The target is a NIPSNAP family protein from a Chloroflexota bacterium.

Target sequence: MIYELRIYEAAPGKMPALHARFRDHTMRIFGNHGMEVVGFWTYAHGGWSDQLVYIMRFDSMEDRAAKWAAFAADEEWREVVTESQRDGSLTTRIRSDILAATDYSPMQ

Starting nanobody, numbered sequentially along the chain: QVQLVESGGGLVQVGGSLRLSCVVSGSVSNMLEMGWYRQAPGKRREMVADIFDSGSAYYAGSVKGRFTISRDNAKKTSYLQMNNVKPEDTGVYYCRLESLDGYWGQGTQVTVSS

Structure prediction before any mutation:
């Protein structure tokens, strides 16, 4: 079991559109591909106001690679990306970190 | 706009070696993860290798020990060194930049002949 921490930095003024894309489309399409999300957050304090943080869970690096590739090829997702970014990218940067649980972690 | 251009494909004999390159051009916000995938005729595109900006690399089981992925961040380039190639390595090889909604290159053909 591995975890992926992702942090999206929204383009200027695009946080509402970024949230809407996840709320209205991305979460469902993740579900269609068996992609498990642990949660979504924004910083209540600290961090930057244009950051969206989320964590995903995968069985392995191979499982992760297969699921992201299938997601990226999804026809509905391709349409969503095209439409949501008609007036420019929603993000300026995306960070991805792969995490492994320590043996004392409550979440393994 | 962002473009990924693969090069280095071609004909290679079984047991031989070939080196693929992928150059990223244009303005990108980050290049945290670069990958190589391949697609044989009539098959799904599959992950071959993946590398993070830290240098950590991951491989499909079918190529582990034979292929090596590397990157040059200054040149915005990833490389796939293919050693001891087998007939099943034949296909179109694509590079991918994960940091920008899954950008793909156009692909480069690798054909392994006996």

Every structure and binding outcome here was computed, and none was measured.

## Candidate 1: positions 52 and 58

We begin in the binder's CDR2, where phenylalanine 52 went to tyrosine and tyrosine 58 to alanine. The starting design, our first incumbent, could not be placed reliably on the target, so neither residue had known contacts. The candidate was inferior by the score. Its placement was also uncertain, leaving no contacts to explain the result.

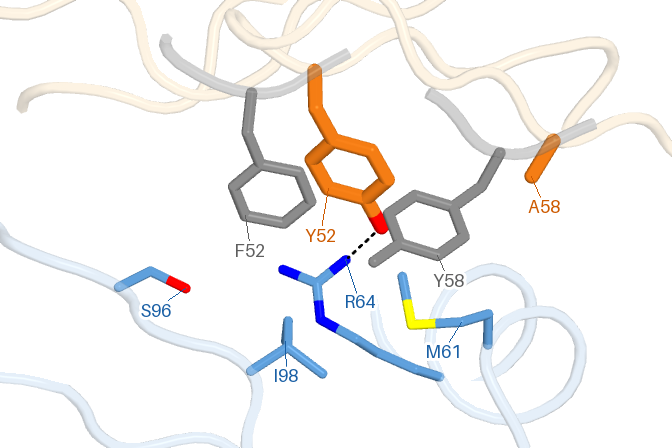
Phenylalanine 52 to tyrosine and tyrosine 58 to alanine, with old side chains gray, new ones orange, and target Met61, Arg64, Ser96 and Ile98 blue. These views use one predicted model apiece and draw its polar contacts as dashes; the description keeps to bonds found in a majority of the models.

## Candidate 2: positions 30 and 58

Next, the binder's asparagine 30, in CDR1, went to threonine and tyrosine 58 to asparagine, neither having an established partner. The pair was predicted to impair binding. The model again failed to settle on a binding position, so the cause stayed unknown.

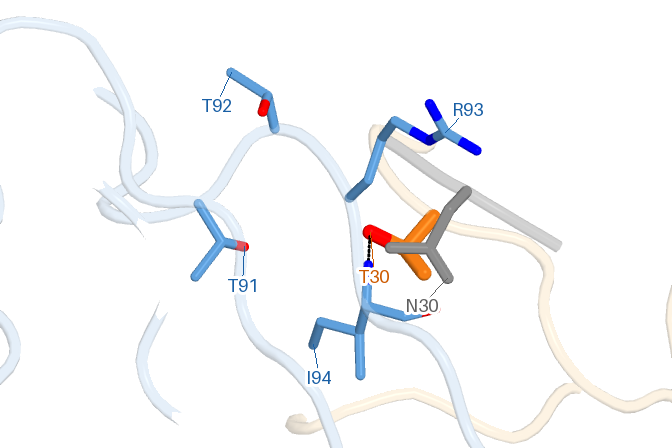
Asparagine 30 to threonine, with the old binder laid onto the new pose, beside target Thr91, Thr92, Arg93 and Ile94.

## Candidate 3: positions 58 and 59

Two CDR2 neighbours without known contacts changed together, tyrosine 58 to methionine and tyrosine 59 to phenylalanine. By the score, this candidate was inferior. It yielded no trustworthy interface to interpret, and the starting design remained the incumbent.

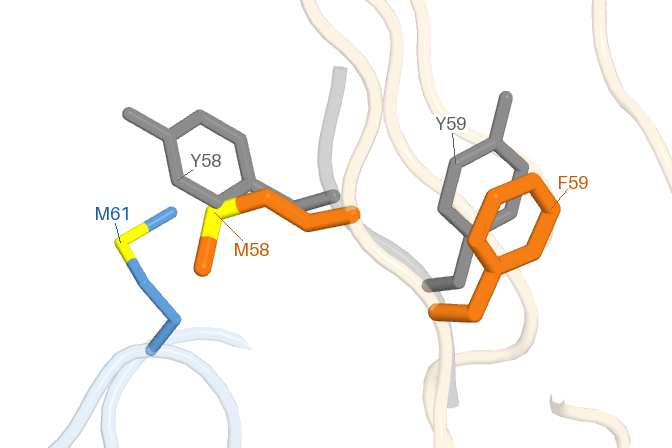
Tyrosine 58 to methionine and tyrosine 59 to phenylalanine, shown with target Met61.

## Candidate 4: positions 58 and 102

Here the binder's tyrosine 58 went to phenylalanine and glycine 102, in CDR3, to aspartate. Neither old residue had a dependable contact. The modelled interface improved greatly, and both substitutions passed into the new incumbent.

The nanobody now had a defined position, with Phe58 against the target's helical Met61 and Asp102 against its helical Ala72. Shedding a hydroxyl may have suited the ring to a nonpolar methionine, while replacing glycine may have stiffened CDR3. The credit could not be divided between them.

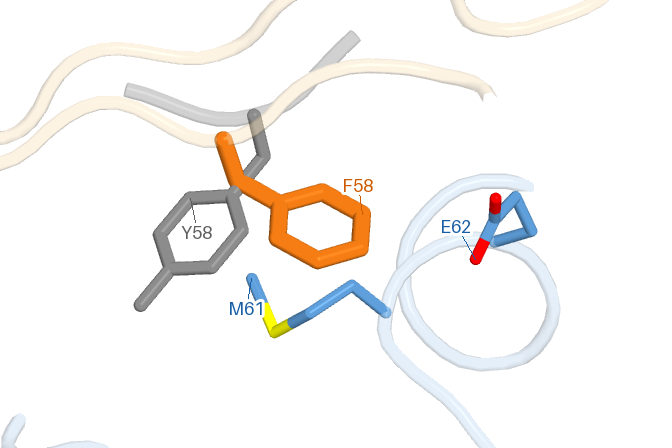
Tyrosine 58 to phenylalanine, shown with target Met61 and Glu62.

## Candidate 5: positions 32 and 58

The binder's leucine 32, in CDR1, went to glutamine, and phenylalanine 58 back to tyrosine. Leu32 had rested on target Ile94, Arg95 and Ser96, and Phe58 on target Met61. Together, the substitutions were predicted to destabilize the complex severely.

Gln32 kept the target's Arg95 and Ser96, even hydrogen bonding to the serine's backbone, but lost Ile94. Tyr58 still met target Met61. Perhaps the new hydrogen bond was poor payment for a hydrophobic contact, though the restored hydroxyl could also have been costly.

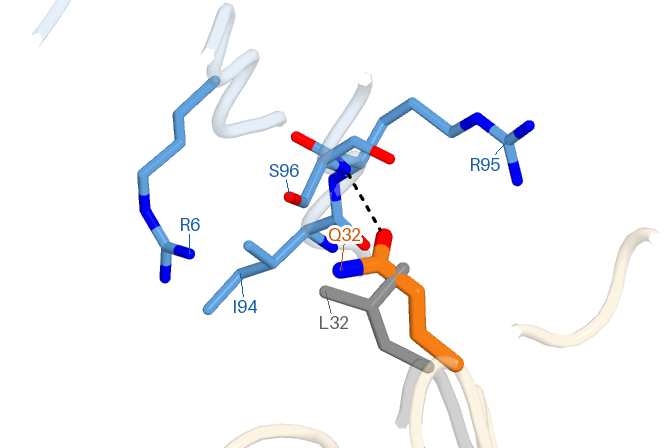
Leucine 32 to glutamine, shown with target Arg6, Ile94, Arg95 and Ser96.

## Candidate 6: positions 32 and 99

This time the binder's leucine 32 went to tyrosine and serine 99, in CDR3, to alanine. The leucine had lain along target residues 94 to 96, while the serine only grazed Ile94. The candidate was superior by the score and became the incumbent, carrying both substitutions.

Tyr32 covered the target's Ile94 and Ser96 and hydrogen bonded to Arg6, all strand residues. Ala99 stayed marginal. Elsewhere, binder Glu98 lost its salt bridge to target Arg6, and binder Arg96 replaced Trp104 against target Ala69. A nonpolar ring with a polar tip plausibly suited this mixed surface, although the alanine may have contributed.

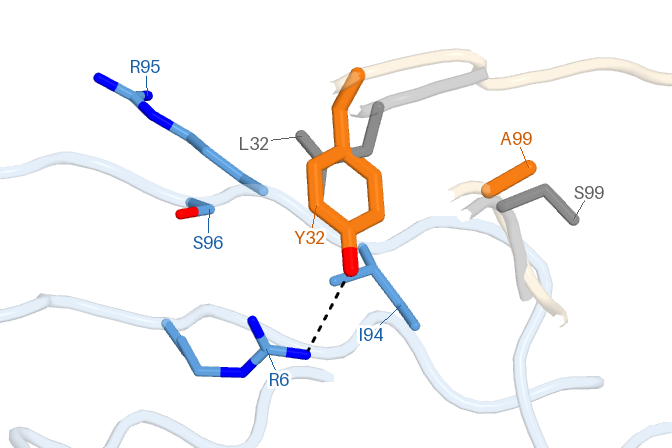
Leucine 32 to tyrosine and serine 99 to alanine, shown with target Arg6, Ile94, Arg95 and Ser96.

## Candidate 7: positions 50 and 101

The binder's aspartate 50, in CDR2, went to glutamate and aspartate 101, in CDR3, to asparagine. Asp50 had formed a salt bridge with the target's helical Arg64, whereas Asp101 had no lasting partner. The modelled interface deteriorated.

Glu50 preserved the bridge, and Asn101 just brushed target Gln85. The longer acid may have fitted less comfortably, but the contacts offered no clear explanation.

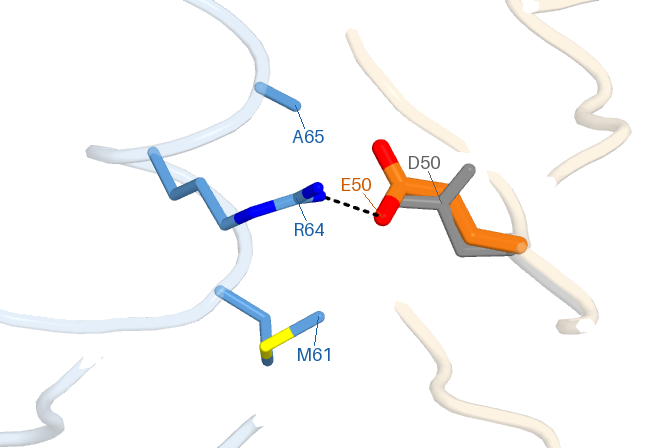
Aspartate 50 to glutamate, shown with target Met61, Arg64 and Ala65.

## Candidate 8: positions 59 and 102

Now the binder's tyrosine 59 went to lysine and aspartate 102 to valine. The tyrosine had skimmed target Glu62, and the aspartate had leaned on target Ala72. These changes were predicted to impair binding.

Despite its opposite charge, Lys59 made only glancing contact with that glutamate, and Val102 scarcely reached the alanine. A weakened contact with no compensating salt bridge might account for the result.

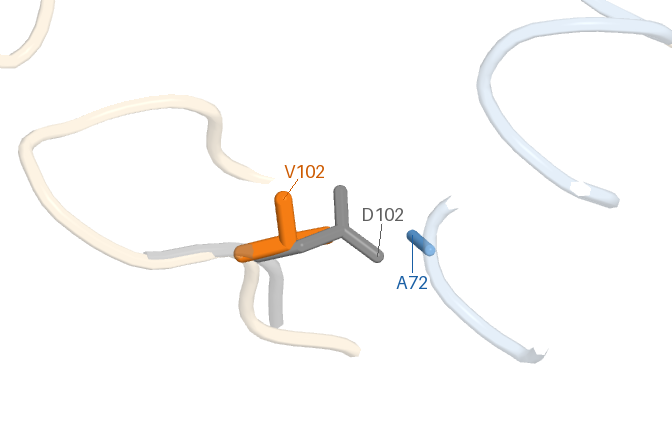
Aspartate 102 to valine, shown with target Ala72.

## Candidate 9: positions 32 and 59

The binder's tyrosine 32 went to phenylalanine and tyrosine 59 to arginine. The former had engaged target Arg6, Ile94 and Ser96, and the latter had lightly touched Glu62. The score placed this candidate as inferior.

Phe32 retained the target's Ile94 and Ser96 but had no hydroxyl to offer Arg6, while Arg59 remained peripheral. The missing hydrogen bond was a likely cost, though the arginine could not be excluded.

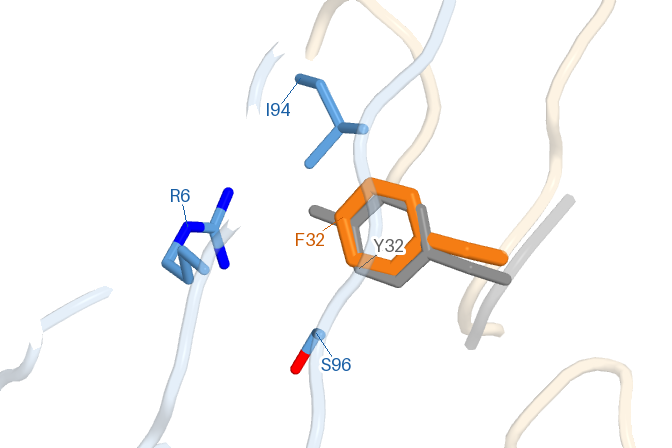
Tyrosine 32 to phenylalanine, shown with target Arg6, Ile94 and Ser96.

## Candidate 10: positions 32 and 58

In the binder, tyrosine 32 went to valine and phenylalanine 58 to leucine. Tyr32 had linked target Arg6, Ile94 and Ser96, and in this incumbent Phe58 touched both Met61 and the strand residue Ile98. The modelled interface deteriorated sharply.

The nanobody could no longer be positioned with confidence. Smaller aliphatic side chains may have left either patch underfilled.

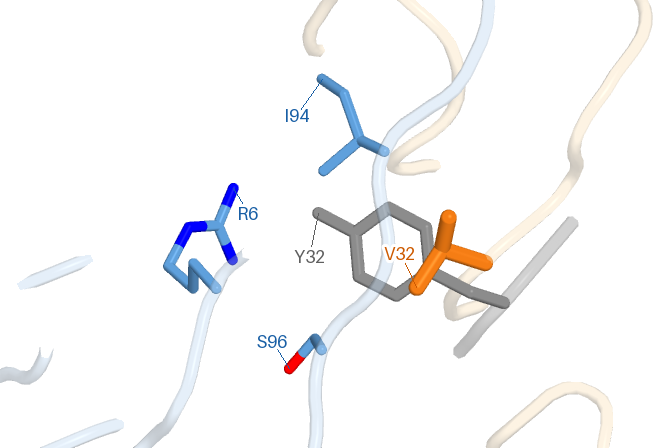
Tyrosine 32 to valine, shown with target Arg6, Ile94 and Ser96.

## Candidate 11: positions 58 and 100

The binder's phenylalanine 58 went to tyrosine and leucine 100, in CDR3, to isoleucine. Phe58 had spanned target Met61 and Ile98, while Leu100 had lain along Thr92, Arg93 and Ile94. The combination was far inferior by the score.

Tyr58 kept only the target's Met61, and Ile100 only its Thr92. Binder Phe52 gained target Met61, but binder Arg96 left target Ala69. Isoleucine branches closer to the backbone than leucine, which may have limited its reach along the strand, though both substituted positions lost contact.

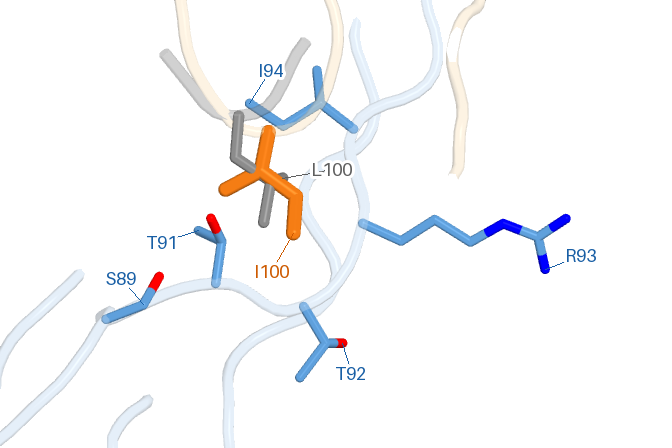
Leucine 100 to isoleucine, shown with target Ser89, Thr91, Thr92, Arg93 and Ile94.

## Candidate 12: position 52

The binder's phenylalanine 52, which had sat against target Ile98, went to tyrosine. This lone substitution was predicted to destabilize the complex greatly.

No reliable binding position survived, and the added hydroxyl was the only difference. It may have crowded a snug nonpolar site or been buried without a hydrogen-bonding partner.

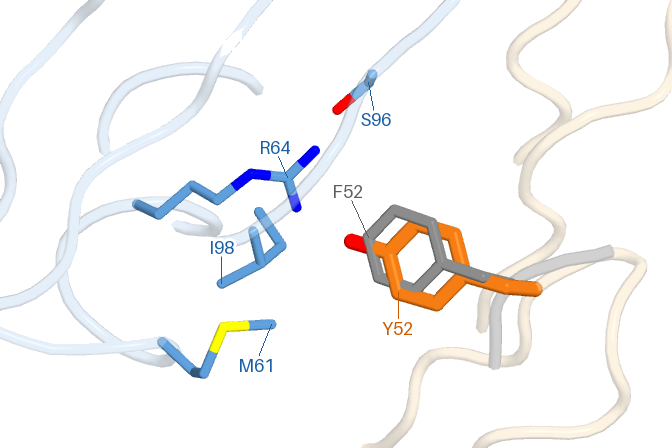
Phenylalanine 52 to tyrosine, shown with target Met61, Arg64, Ser96 and Ile98.

## Candidate 13: positions 32 and 52

Here the binder's tyrosine 32 went to tryptophan, alongside phenylalanine 52 to tyrosine. The old rings had contacted target Arg6, Ile94 and Ser96, and target Ile98, respectively. The candidate proved far inferior by the score.

Its placement was uncertain too. Since Tyr52 alone had produced the same result, we learned little about tryptophan.

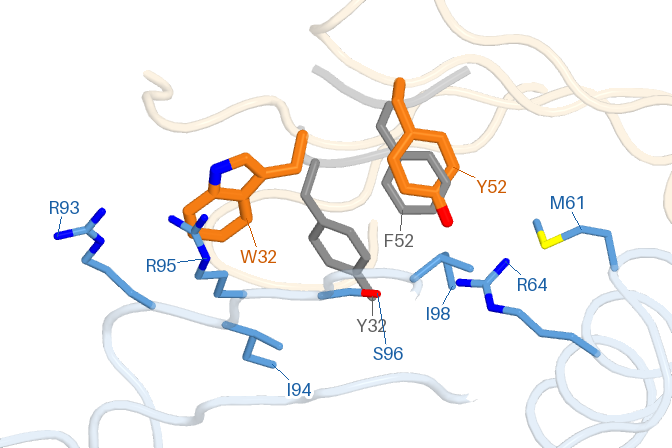
Tyrosine 32 to tryptophan and phenylalanine 52 to tyrosine, shown with target Met61, Arg64, Arg93 through Ser96, and Ile98.

## Candidate 14: positions 32 and 58

The binder's tyrosine 32 went to isoleucine and phenylalanine 58 to tyrosine. As before, Tyr32 had met target Arg6, Ile94 and Ser96, and Phe58 had met Met61 and Ile98. The prediction was for impaired binding.

Ile32 held only the target's Ile94, and Tyr58 only its Met61. Binder Glu98 recovered its salt bridge to target Arg6, while binder Arg96 lost target Ala69. The bridge apparently could not offset the reduced coverage.

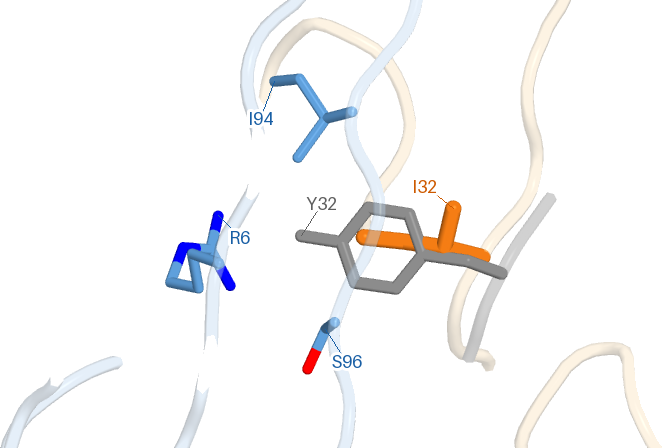
Tyrosine 32 to isoleucine, shown with target Arg6, Ile94 and Ser96.

## Candidate 15: position 50

The binder's aspartate 50, salt bridged to target Arg64, went to valine. The substitution was predicted to stabilize the complex, and Val50 entered the new incumbent.

The bridge was gone, and the valine only brushed target Met61. However, binder Phe52 now reached that methionine, while binder Asp102 left target Ala72. Burying a charge costs favorable interactions with water, and this bridge may not have repaid that cost. A small nonpolar neighbour may also have let Phe52 settle more closely.

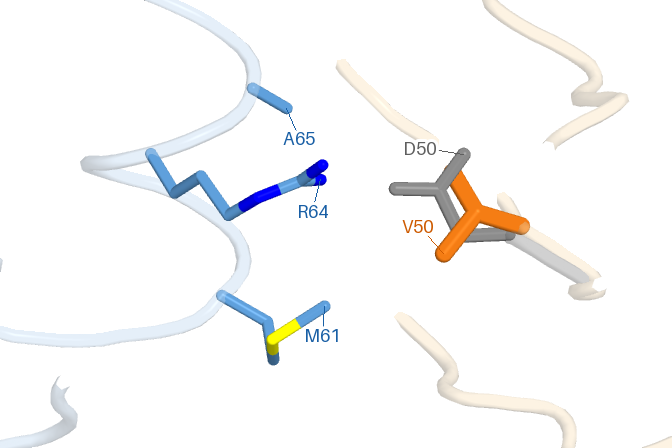
Aspartate 50 to valine, shown with target Met61, Arg64 and Ala65.

## Candidate 16: position 58

The binder's phenylalanine 58, lying against target Met61 and Ile98, went to leucine. The modelled interface deteriorated drastically.

The nanobody lost its well-defined placement, so hydrophobicity alone seemed insufficient here. This patch probably needed the ring's broad, flat face, and the same substitution could explain much of candidate 10's result.

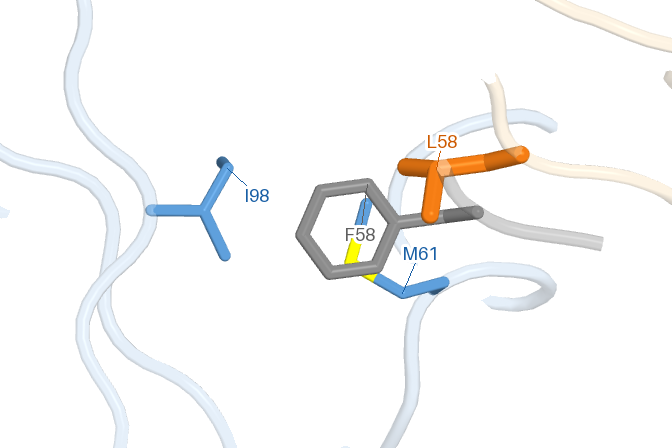
Phenylalanine 58 to leucine, shown with target Met61 and Ile98.

## The overall best design

Candidate 15 was the best overall, far superior to the start by the score and with a confidently predicted interface. It carried the substitutions that introduced Tyr32, Val50, Phe58, Ala99 and Asp102.

Final sequence: QVQLVESGGGLVQVGGSLRLSCVVSGSVSNMYEMGWYRQAPGKRREMVAVIFDSGSAFYAGSVKGRFTISRDNAKKTSYLQMNNVKPEDTGVYYCRLEALDDYWGQGTQVTVSS

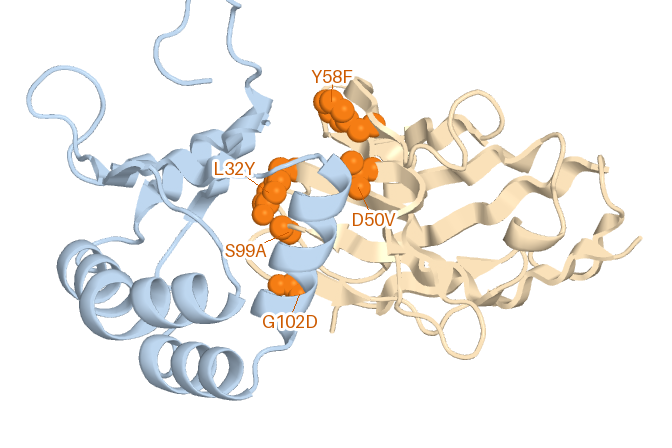
The whole final complex, with the target pale blue, the binder pale orange, and side chains that differ from the start as orange spheres.

## What the predictions favored

Against the target's Met61 and Ile98, the predictions favored phenylalanine at binder positions 52 and 58. Tyrosine at 52 and leucine at 58 were each very damaging alone. Tyrosine at 58 also appeared only in inferior variants once phenylalanine was in place, though always with another substitution. Nearby, at binder position 50, they preferred a small nonpolar valine to aspartate, even at the price of a salt bridge.

Along the target's strands, they favored binder Tyr32, covering Ile94 and Ser96 and hydrogen bonding to Arg6, and binder Leu100, stretching from the loop residue Thr91 to Ile94. Both preferences rested on paired substitutions. Binder Asn30 added contact with target Arg93 and Ile94, including a hydrogen bond to the latter's backbone.

On the helical side, binder Glu33 formed a salt bridge with target Arg64, and binder Arg96 touched target Ala69. The framework helped too, with Tyr37 on target Ala65, Met47 on target Met61, Glu62 and Ala65, and the backbone of Gly61 hydrogen bonded to target Glu62. None of these binder residues was varied, so their requirements remained untested.

Overall, the predictions favored close-fitting nonpolar surfaces with well-placed polar groups. They argued against shrinking the aromatic rings, adding hydroxyls beside the target's Met61 and Ile98, and assuming that every salt bridge was worth keeping.